# Fitting a helical minibinder to a HicB-like antitoxin

An exposed patch of β-sheet is an awkward surface for a helix to grip. At this site on a bacterial HicB-like antitoxin domain protein, glycines leave stretches of backbone uncovered, aromatic and branched side chains stand between them, and charged loops line the rim. A binder must cover the nonpolar parts without stranding polar groups away from water.

Target sequence: MYFPVVIHKDKKSGYGVTIPDIPGCFTVGDTLDEALANIQEAVECHLEGETEVPKPSSIDKYMQHSNYKGGVWVLVDIDLSFMSGKAVRINITVPERILRKIDKAAKKRGVPRSVFLVDAASKIAES

Starting binder sequence: MSEFLINYKNLMRSEADRIATYGKAGEKLAREFKREIDKAEDVHDAGMVAVKYGAKFKRLKSQ

Here is the predicted structure of the unmutated complex.
Amino acid sequence: MYFPVVIHKDKKSGYGVTIPDIPGCFTVGDTLDEALANIQEAVECHLEGETEVPKPSSIDKYMQHSNYKGGVWVLVDIDLSFMSGKAVRINITVPERILRKIDKAAKKRGVPRSVFLVDAASKIAES
Amino acid sequence: MSEFLINYKNLMRSEADRIATYGKAGEKLAREFKREIDKAEDVHDAGMVAVKYGAKFKRLKSQ
């Protein structure tokens, strides 16, 4: 889905990126390619847990806004499919022996307990 | 300060204003964010501040 994106560049610095239809999501990079490549992950992190799916507007909606003056406009394809399965908080009961194994495995992989559990369960559920 | 940096910071201040609506914790976090934005001297440093505070804003919103 294509969203209008504004590139902010000063003479001596990297590239700042804002997305008018996704307020509060900011990216930065040393090069334009880097700043643009960071957009998908930044949007995923920013919108994680949100229920409202943003819709792209025409650039015309924002071109006269003073805070976007002087910026360069680009259309960027942003994949919002991750929002279709919004995370749900659950409570579970786990035997202590099993919980210790789970936490050891999660720590070994460098991820939180919840990420480890969802990843492992998802693989099994897909079979 | 360049016009691009000024505009970039203004968009960040708008986000701070939204965060301030989350009560006293939001007001405090928004003030901290604005102070750090004011110190930033270029687009790169302002962007890094926004990334740093993004995790704090998300934690606040999830409460």
């Amino acid at each position: 889905m294509y969203f209008p994106v504004v590139i902010h560049k000063d003479k001596k610095s990297g590239y700042g990126v804002t997305i008018p239809d996704i307020p509060g999501c900011f990216t930065v990079g040393d090069t334009l390619d880097e700043a643009l490549a960071n957009i998908q992950e930044a949007v995923e992190c920013h919108l994680e847990g949100e229920t409202e799916v943003p819709k792209p507007s025409s650039i015309d909606k924002y071109m006269q806004h003073s805070n976007y003056k002087g910026g360069v406009w680009v259309l960027v394809d942003i994949d919002l499919s991750f929002m279709s399965g919004k995370a749900v908080r659950i409570n579970i009961t786990v035997p202590e022996r099993i919980l210790r194994k789970i936490d050891k495995a999660a720590k070994k992989r460098g991820v939180p307990r919840s990420v480890f559990l969802v990843d492992a369960a998802s693989k099994i559920a897909e079979s | 300060m360049s016009e691009f940096l000024i505009n970039y910071k203004n968009l960040m201040r708008s986000e701070a204003d939204r965060i301030a609506t989350y009560g006293k914790a939001g007001e405090k976090l928004a003030r901290e964010f604005k102070r750090e934005i004011d110190k930033a001297e270029d687009v790169h440093d302002a962007g890094m501040v926004a990334v740093k505070y993004g995790a704090k804003f998300k934690r606040l919103k999830s409460q």

The binder has three helices. Helices 1 and 3 lie against the sheet around target Phe26, and the start of helix 3 meets the target loop from Lys9 to Gly14. All structures and outcomes here come from computation, and none has been measured. Each candidate modifies the running best, initially the starting design.

## The central sheet

What does L11F, in helix 1, do to the starting design?

The candidate is a poorer predicted binder and is set aside. Binder Leu11 fits among target Thr18, Phe26, Asn67 and Tyr68, whereas the phenylalanine version cannot be placed reliably on the target. A rigid ring may suit this space less well than a smaller, branched side chain.

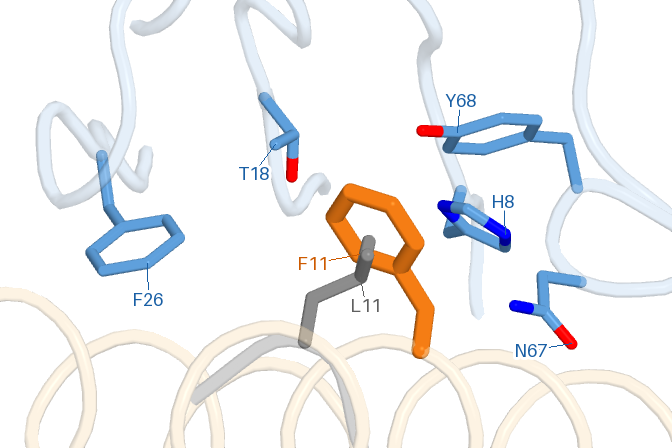
L11F is shown near target Thr18, Phe26, Asn67 and Tyr68, with the old side chain gray, the new one orange and target residues blue. In every panel, a dashed line is a polar contact in that particular model; only those that persist from model to model count as bonds in the text.

How does the binder fare with Y8L in helix 1 and V43N in helix 3?

It is expected to be a much weaker binder, and neither substitution is kept. Binder Tyr8 covers target His8, Gly16, Thr18 and Phe26 and hydrogen-bonds to the Thr27 backbone, while binder Val43 rests against target Asp10 and Tyr15. No dependable arrangement emerges for the candidate. Losing the broad ring, making the valine site polar, or both could be responsible.

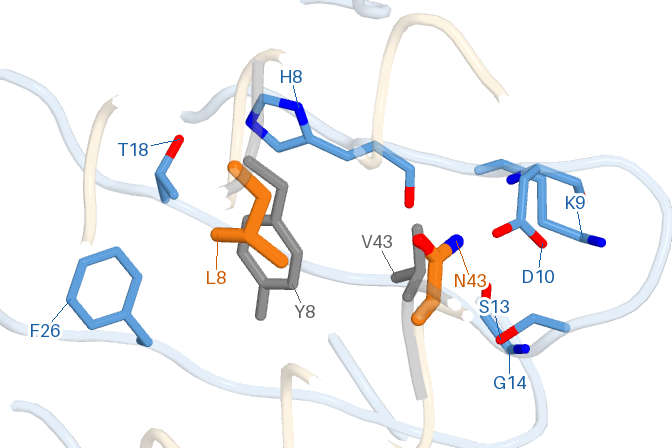
Y8L and V43N are overlaid on the earlier design's pose, near target His8, Asp10, Ser13 and Phe26.

What follows from Y8F, which removes just a hydroxyl group?

Predicted binding is about the same, so the running best keeps its tyrosine. Binder Phe8 loses the hydrogen bond to target Thr27 but preserves the ring's other contacts, and binder Val43 now touches target His8. In this setting the hydroxyl appears dispensable.

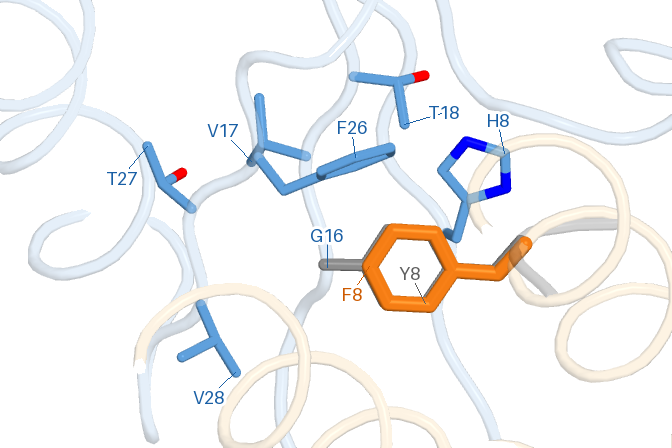
Y8F is shown with target His8, Gly16, Thr18, Phe26 and Thr27.

## The flanks of the sheet

What happens when helix 1 takes both L11H and R18V?

The result is a poorer predicted binder, which is not carried forward. Binder Leu11 normally sits by target Phe26 and Tyr68, and binder Arg18 reaches target Pro23, but the candidate's placement is uncertain. Histidine may be too polar or the wrong shape, and valine may fall short of the proline. The two effects cannot be separated.

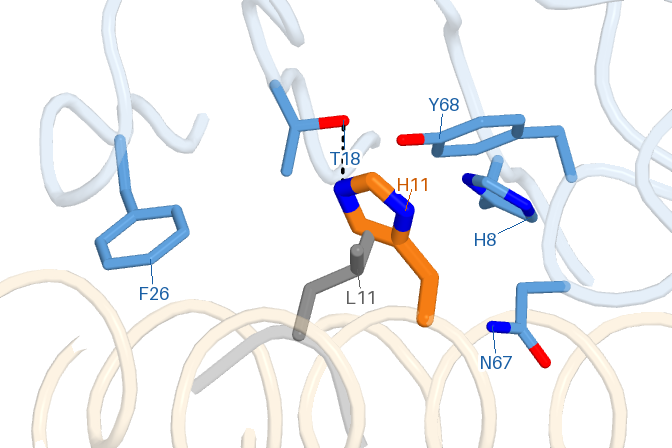
L11H is shown among target Thr18, Phe26, Asn67 and Tyr68.

How does R18L perform alongside M48D in helix 3?

This pair is expected to make a weaker binder, so the starting design stays. Binder Arg18 and Met48 lie against target Pro23 and Val28 respectively, and no trustworthy complex shows where their replacements go. A carboxylate beside a nonpolar valine is a plausible cost, although the leucine could also contribute.

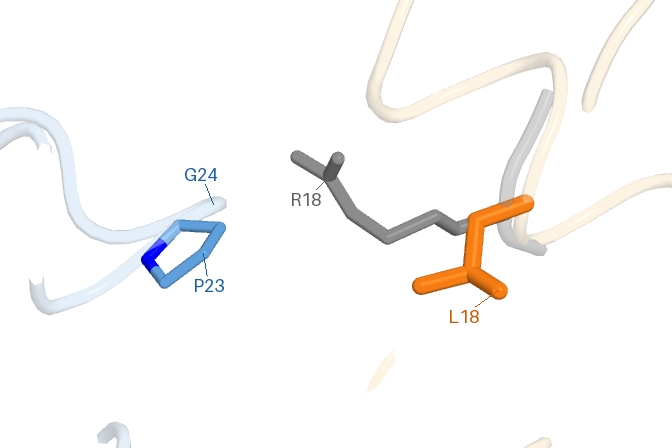
R18L is shown beside target Pro23 and Gly24.

What about two tyrosines, R18Y in helix 1 and H44Y in helix 3?

The candidate is a far better predicted binder and becomes the running best. Binder Tyr18 maintains the contact with target Pro23. Binder Tyr44 preserves the backbone hydrogen bond to target Ser13 and also spreads over Gly14, Val28 and Gly29. Flat rings generally suit both proline and the open backbone at glycines. The added coverage suggests a role for Tyr44, but neither substitution is tested alone.

The surrounding interface shifts too. Binder Glu15 gains a hydrogen bond to the target Gly24 backbone and binder Phe33 meets target Phe26, while binder Tyr8 leaves target Thr18.

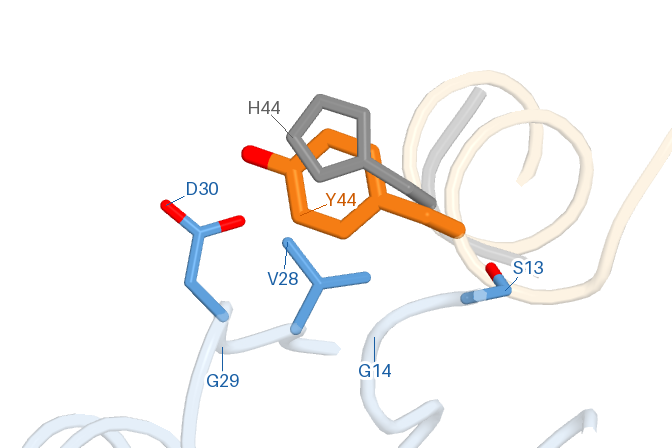
H44Y is shown with target Ser13, Gly14, Val28, Gly29 and Asp30.

## Around target His8 and the adjoining loop

With Tyr18 and Tyr44 in the binder, what does Y8F do?

It now gives a far poorer predicted binder and is rejected. In the running best, binder Tyr8 lies on target His8 and Gly16, and without its hydroxyl the complex is no longer modelled with confidence. Those contacts do not explain the large loss. A substitution tolerated in one design needs checking again in the next.

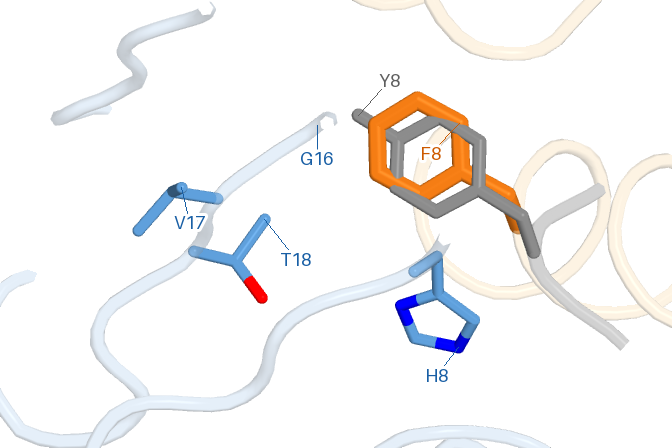
Y8F is shown near target His8, Gly16, Val17 and Thr18.

What comes of shortening two helix 3 side chains with V43A and A50G?

A much weaker binder is expected, and both are discarded. Binder Val43 nestles against target His8, Lys9 and Asp10, and binder Ala50 touches target Phe26. The candidate has no reliable docked structure. Both substitutions remove nonpolar surface, and glycine may also loosen the helix.

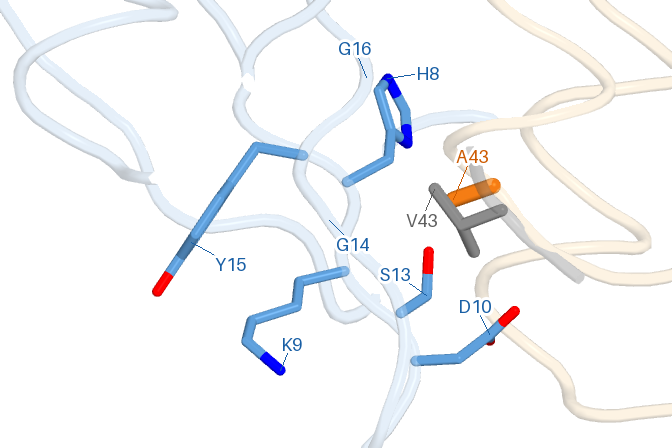
V43A is shown beside target His8, Lys9, Asp10, Ser13 and Tyr15.

And if V43A is paired with F4H in helix 1?

This too is a far poorer predicted binder, leaving the running best unchanged. Binder His4 settles on target Gly70, which the phenylalanine only grazed. Binder Ala43 retains target His8 and the backbone hydrogen bond to Asp10, but loses its packing against Lys9 and Asp10. Farther along helix 1, the links to target Pro23 and Gly24 disappear, though new hydrogen bonds form elsewhere. Both V43A candidates fare badly, which implicates the alanine without isolating it.

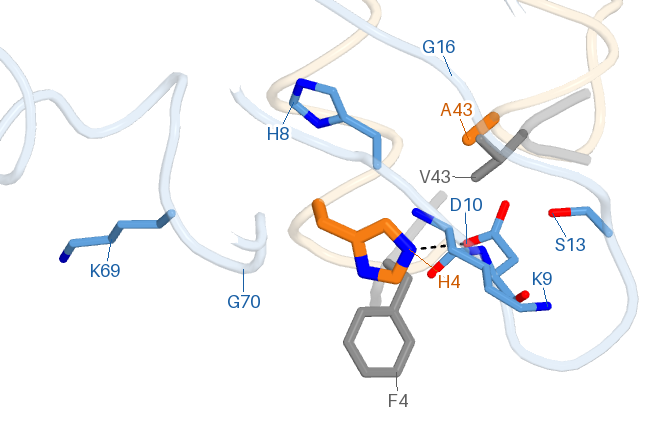
F4H and V43A are shown with target His8, Lys9, Asp10 and Gly70.

## The loops and strand around target Phe26

How do E15L in helix 1 and D42S in the loop before helix 3 affect the design?

The candidate is expected to be a much weaker binder and is dropped. Binder Leu15 still touches target Phe26, but cannot make glutamate's hydrogen bond to the Gly24 backbone. Binder Ser42 merely brushes target Ser13, where aspartate both packed and hydrogen-bonded. The salt bridge from binder Lys61 to target Glu50 also goes. The lost polar links probably matter, though their shares are unknown.

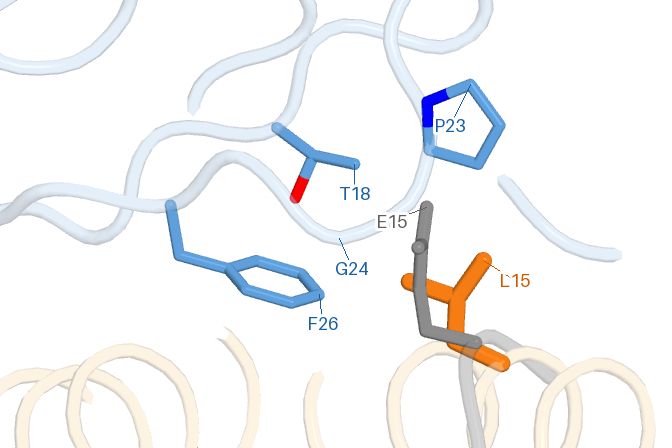
E15L is shown near target Thr18, Pro23, Gly24 and Phe26.

What is the effect of the β-branched substitutions Y8T and Y44I?

They yield a far poorer predicted binder, so both tyrosines remain. Binder Tyr8 covers target His8 and Gly16, and binder Tyr44 covers target Gly14, Val28 and Gly29. The candidate finds no convincing position. Short, forked side chains presumably cannot lie across these shallow patches as rings do.

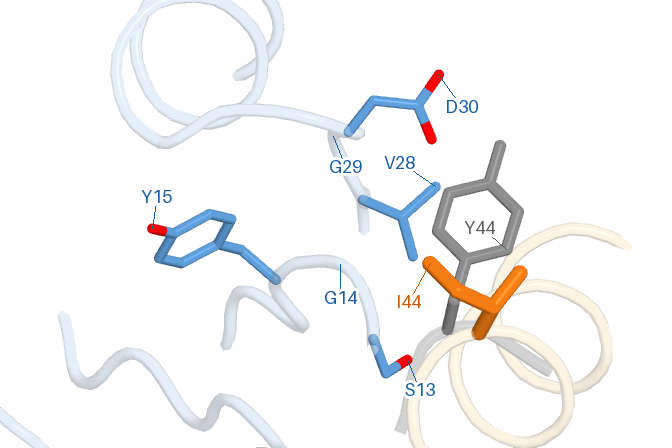
Y44I is overlaid on the earlier design's pose, beside target Ser13, Gly14, Val28 and Gly29.

How does helix 3 respond to V43D with V51D?

The design is expected to be a far weaker binder and goes no further. Binder Val43 adjoins target Asp10, and binder Val51 lies against target Phe26 and Thr27. With no credible complex to inspect, the likely costs are repulsion from Asp10 and burial of a charge beside Phe26.

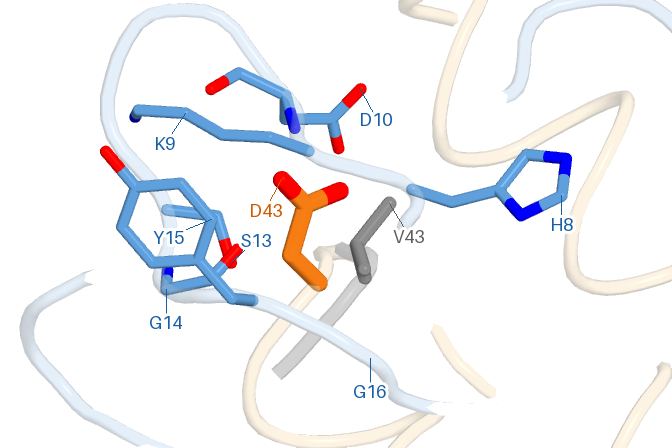
V43D is overlaid on the earlier design's pose, near target His8, Lys9, Asp10 and Tyr15.

What does M12L, in the middle of helix 1, change?

It makes a better predicted binder, which becomes the running best. Binder Leu12 rests on target Phe26, as methionine did. Binder Asn7 gains target Gly70, while binder Phe33 and Val43 lose target Phe26 and His8 respectively. These contacts offer no clear explanation. Leucine is less flexible than methionine and may give up less freedom on settling against the ring.

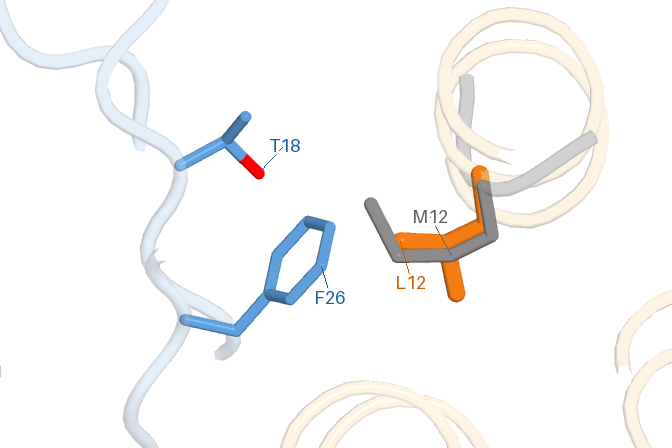
M12L is shown with target Thr18 and Phe26.

## The rim of the interface

With Leu12 in place, how does the binder take S2K near its N-terminus and D42L before helix 3?

It is expected to be a weaker binder, and the pair is not retained. Binder Ser2 skims target Asp10, but lysine there finds no lasting partner despite its opposite charge. Binder Leu42 keeps the contact with target Ser13, so the interface reveals little. Aspartate often caps the start of a helix, and losing such a cap is one possible cause.

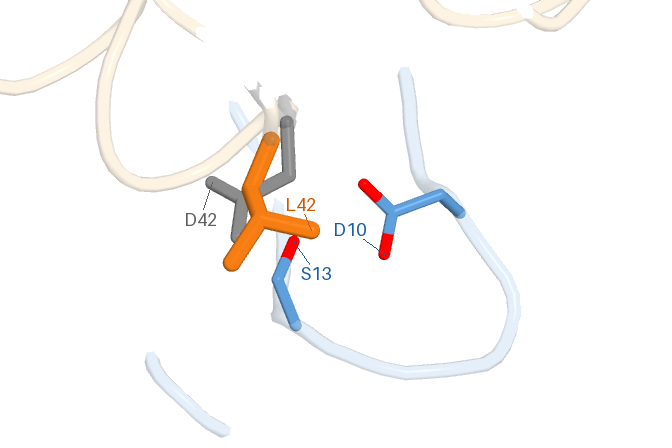
D42L is shown beside target Asp10 and Ser13.

What results from combining L11F with F57G, late in helix 3?

The candidate is a far poorer predicted binder, and the running best stands. Binder Phe11 touches target Thr18 and Tyr68 just as leucine does, while binder Gly57 loses phenylalanine's contact with target Gly24. Binder Lys58 trades packing on target Cys45 for a hydrogen bond to the His46 backbone. L11F was unfavorable alone in the starting design, and glycine may add to the cost by destabilizing the helix.

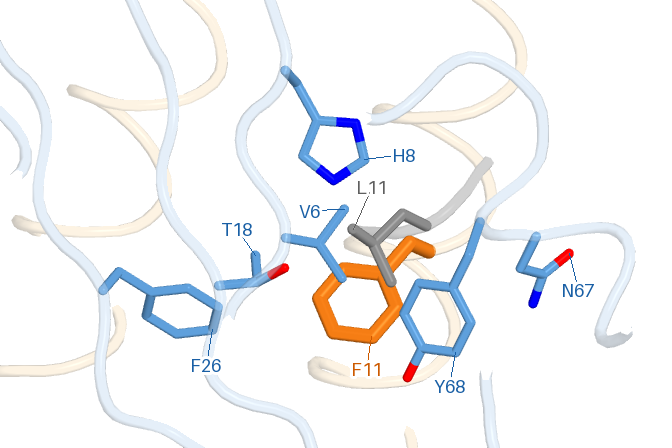
L11F is shown among target Val6, His8, Thr18, Phe26 and Tyr68.

How do two polar substitutions, F4Q in helix 1 and M48T in helix 3, turn out?

Together they are expected to give a stronger binder, and both enter the running best. Binder Gln4 keeps the contact with target Lys9 and adds Asp10, a charged pair that may suit an amide better than a phenyl ring. Binder Thr48 hardly reaches target Val28, where methionine packed, but binder Tyr44 extends to target Asp30. Binder Phe33 and Val43 also regain target Phe26 and His8. Either substitution could account for the gain.

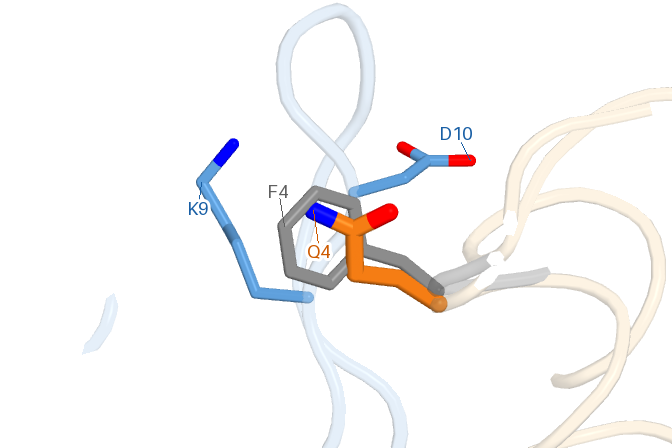
F4Q is shown next to target Lys9 and Asp10.

What happens with E3D in helix 1 and F57V in helix 3?

The outcome is a far poorer predicted binder, and neither is adopted. Binder Glu3 only grazes target Lys69, and binder Phe57 lightly touches target Pro23, Gly24 and His46. Neither replacement holds a steady contact, and other binder residues lose contacts with target His8, Phe26 and Cys45. The direct losses seem too small for the effect. Aspartate and valine both form helices less readily, so the binder's own fold may suffer.

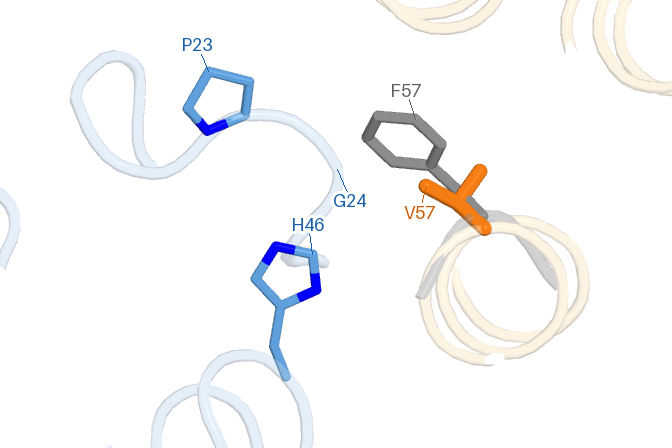
F57V is shown near target Pro23, Gly24 and His46.

## The whole interface

The best design overall carries F4Q, M12L, R18Y, H44Y and M48T. It is a far better predicted binder than the starting design, and its interface is modelled with confidence.

Its sequence is: MSEQLINYKNLLRSEADYIATYGKAGEKLAREFKREIDKAEDVYDAGTVAVKYGAKFKRLKSQ

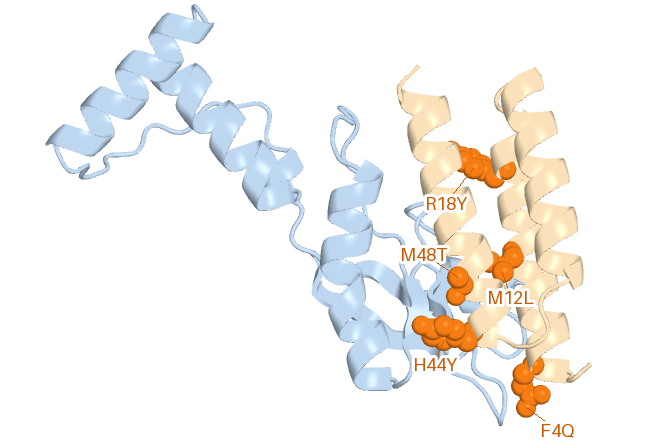
The whole complex is shown with the target pale blue, the binder pale orange and the side chains that differ from the start as orange spheres.

The predictions favor a nonpolar center, with binder Leu12, Phe33, Ala50 and Val51 around target Phe26, and binder Leu11 against target Thr18 and Tyr68. Around it they favor tyrosines: binder Tyr8 over target His8 and Gly16, binder Tyr18 on target Pro23, and binder Tyr44 across target Gly14, Val28 and Gly29. Binder Val43 supplies a compact side chain where the binder's backbone hydrogen-bonds to target Asp10 and Ser13.

At the rim, the favored design is polar. Binder Gln4 meets target Lys9 and Asp10, binder Glu15 bonds to the target Gly24 backbone, binder Asp42 adjoins target Ser13, and binder Lys58 and Lys61 reach the target stretch from Cys45 to Glu50.

Within the binder, the predictions argue against a ring at position 11, replacing Tyr8 once the other tyrosines are present, shrinking Val43 or Phe57, and putting glycine in helix 3 or aspartate on its contact face. Much of this evidence comes from paired substitutions, so it applies most securely to the combinations examined.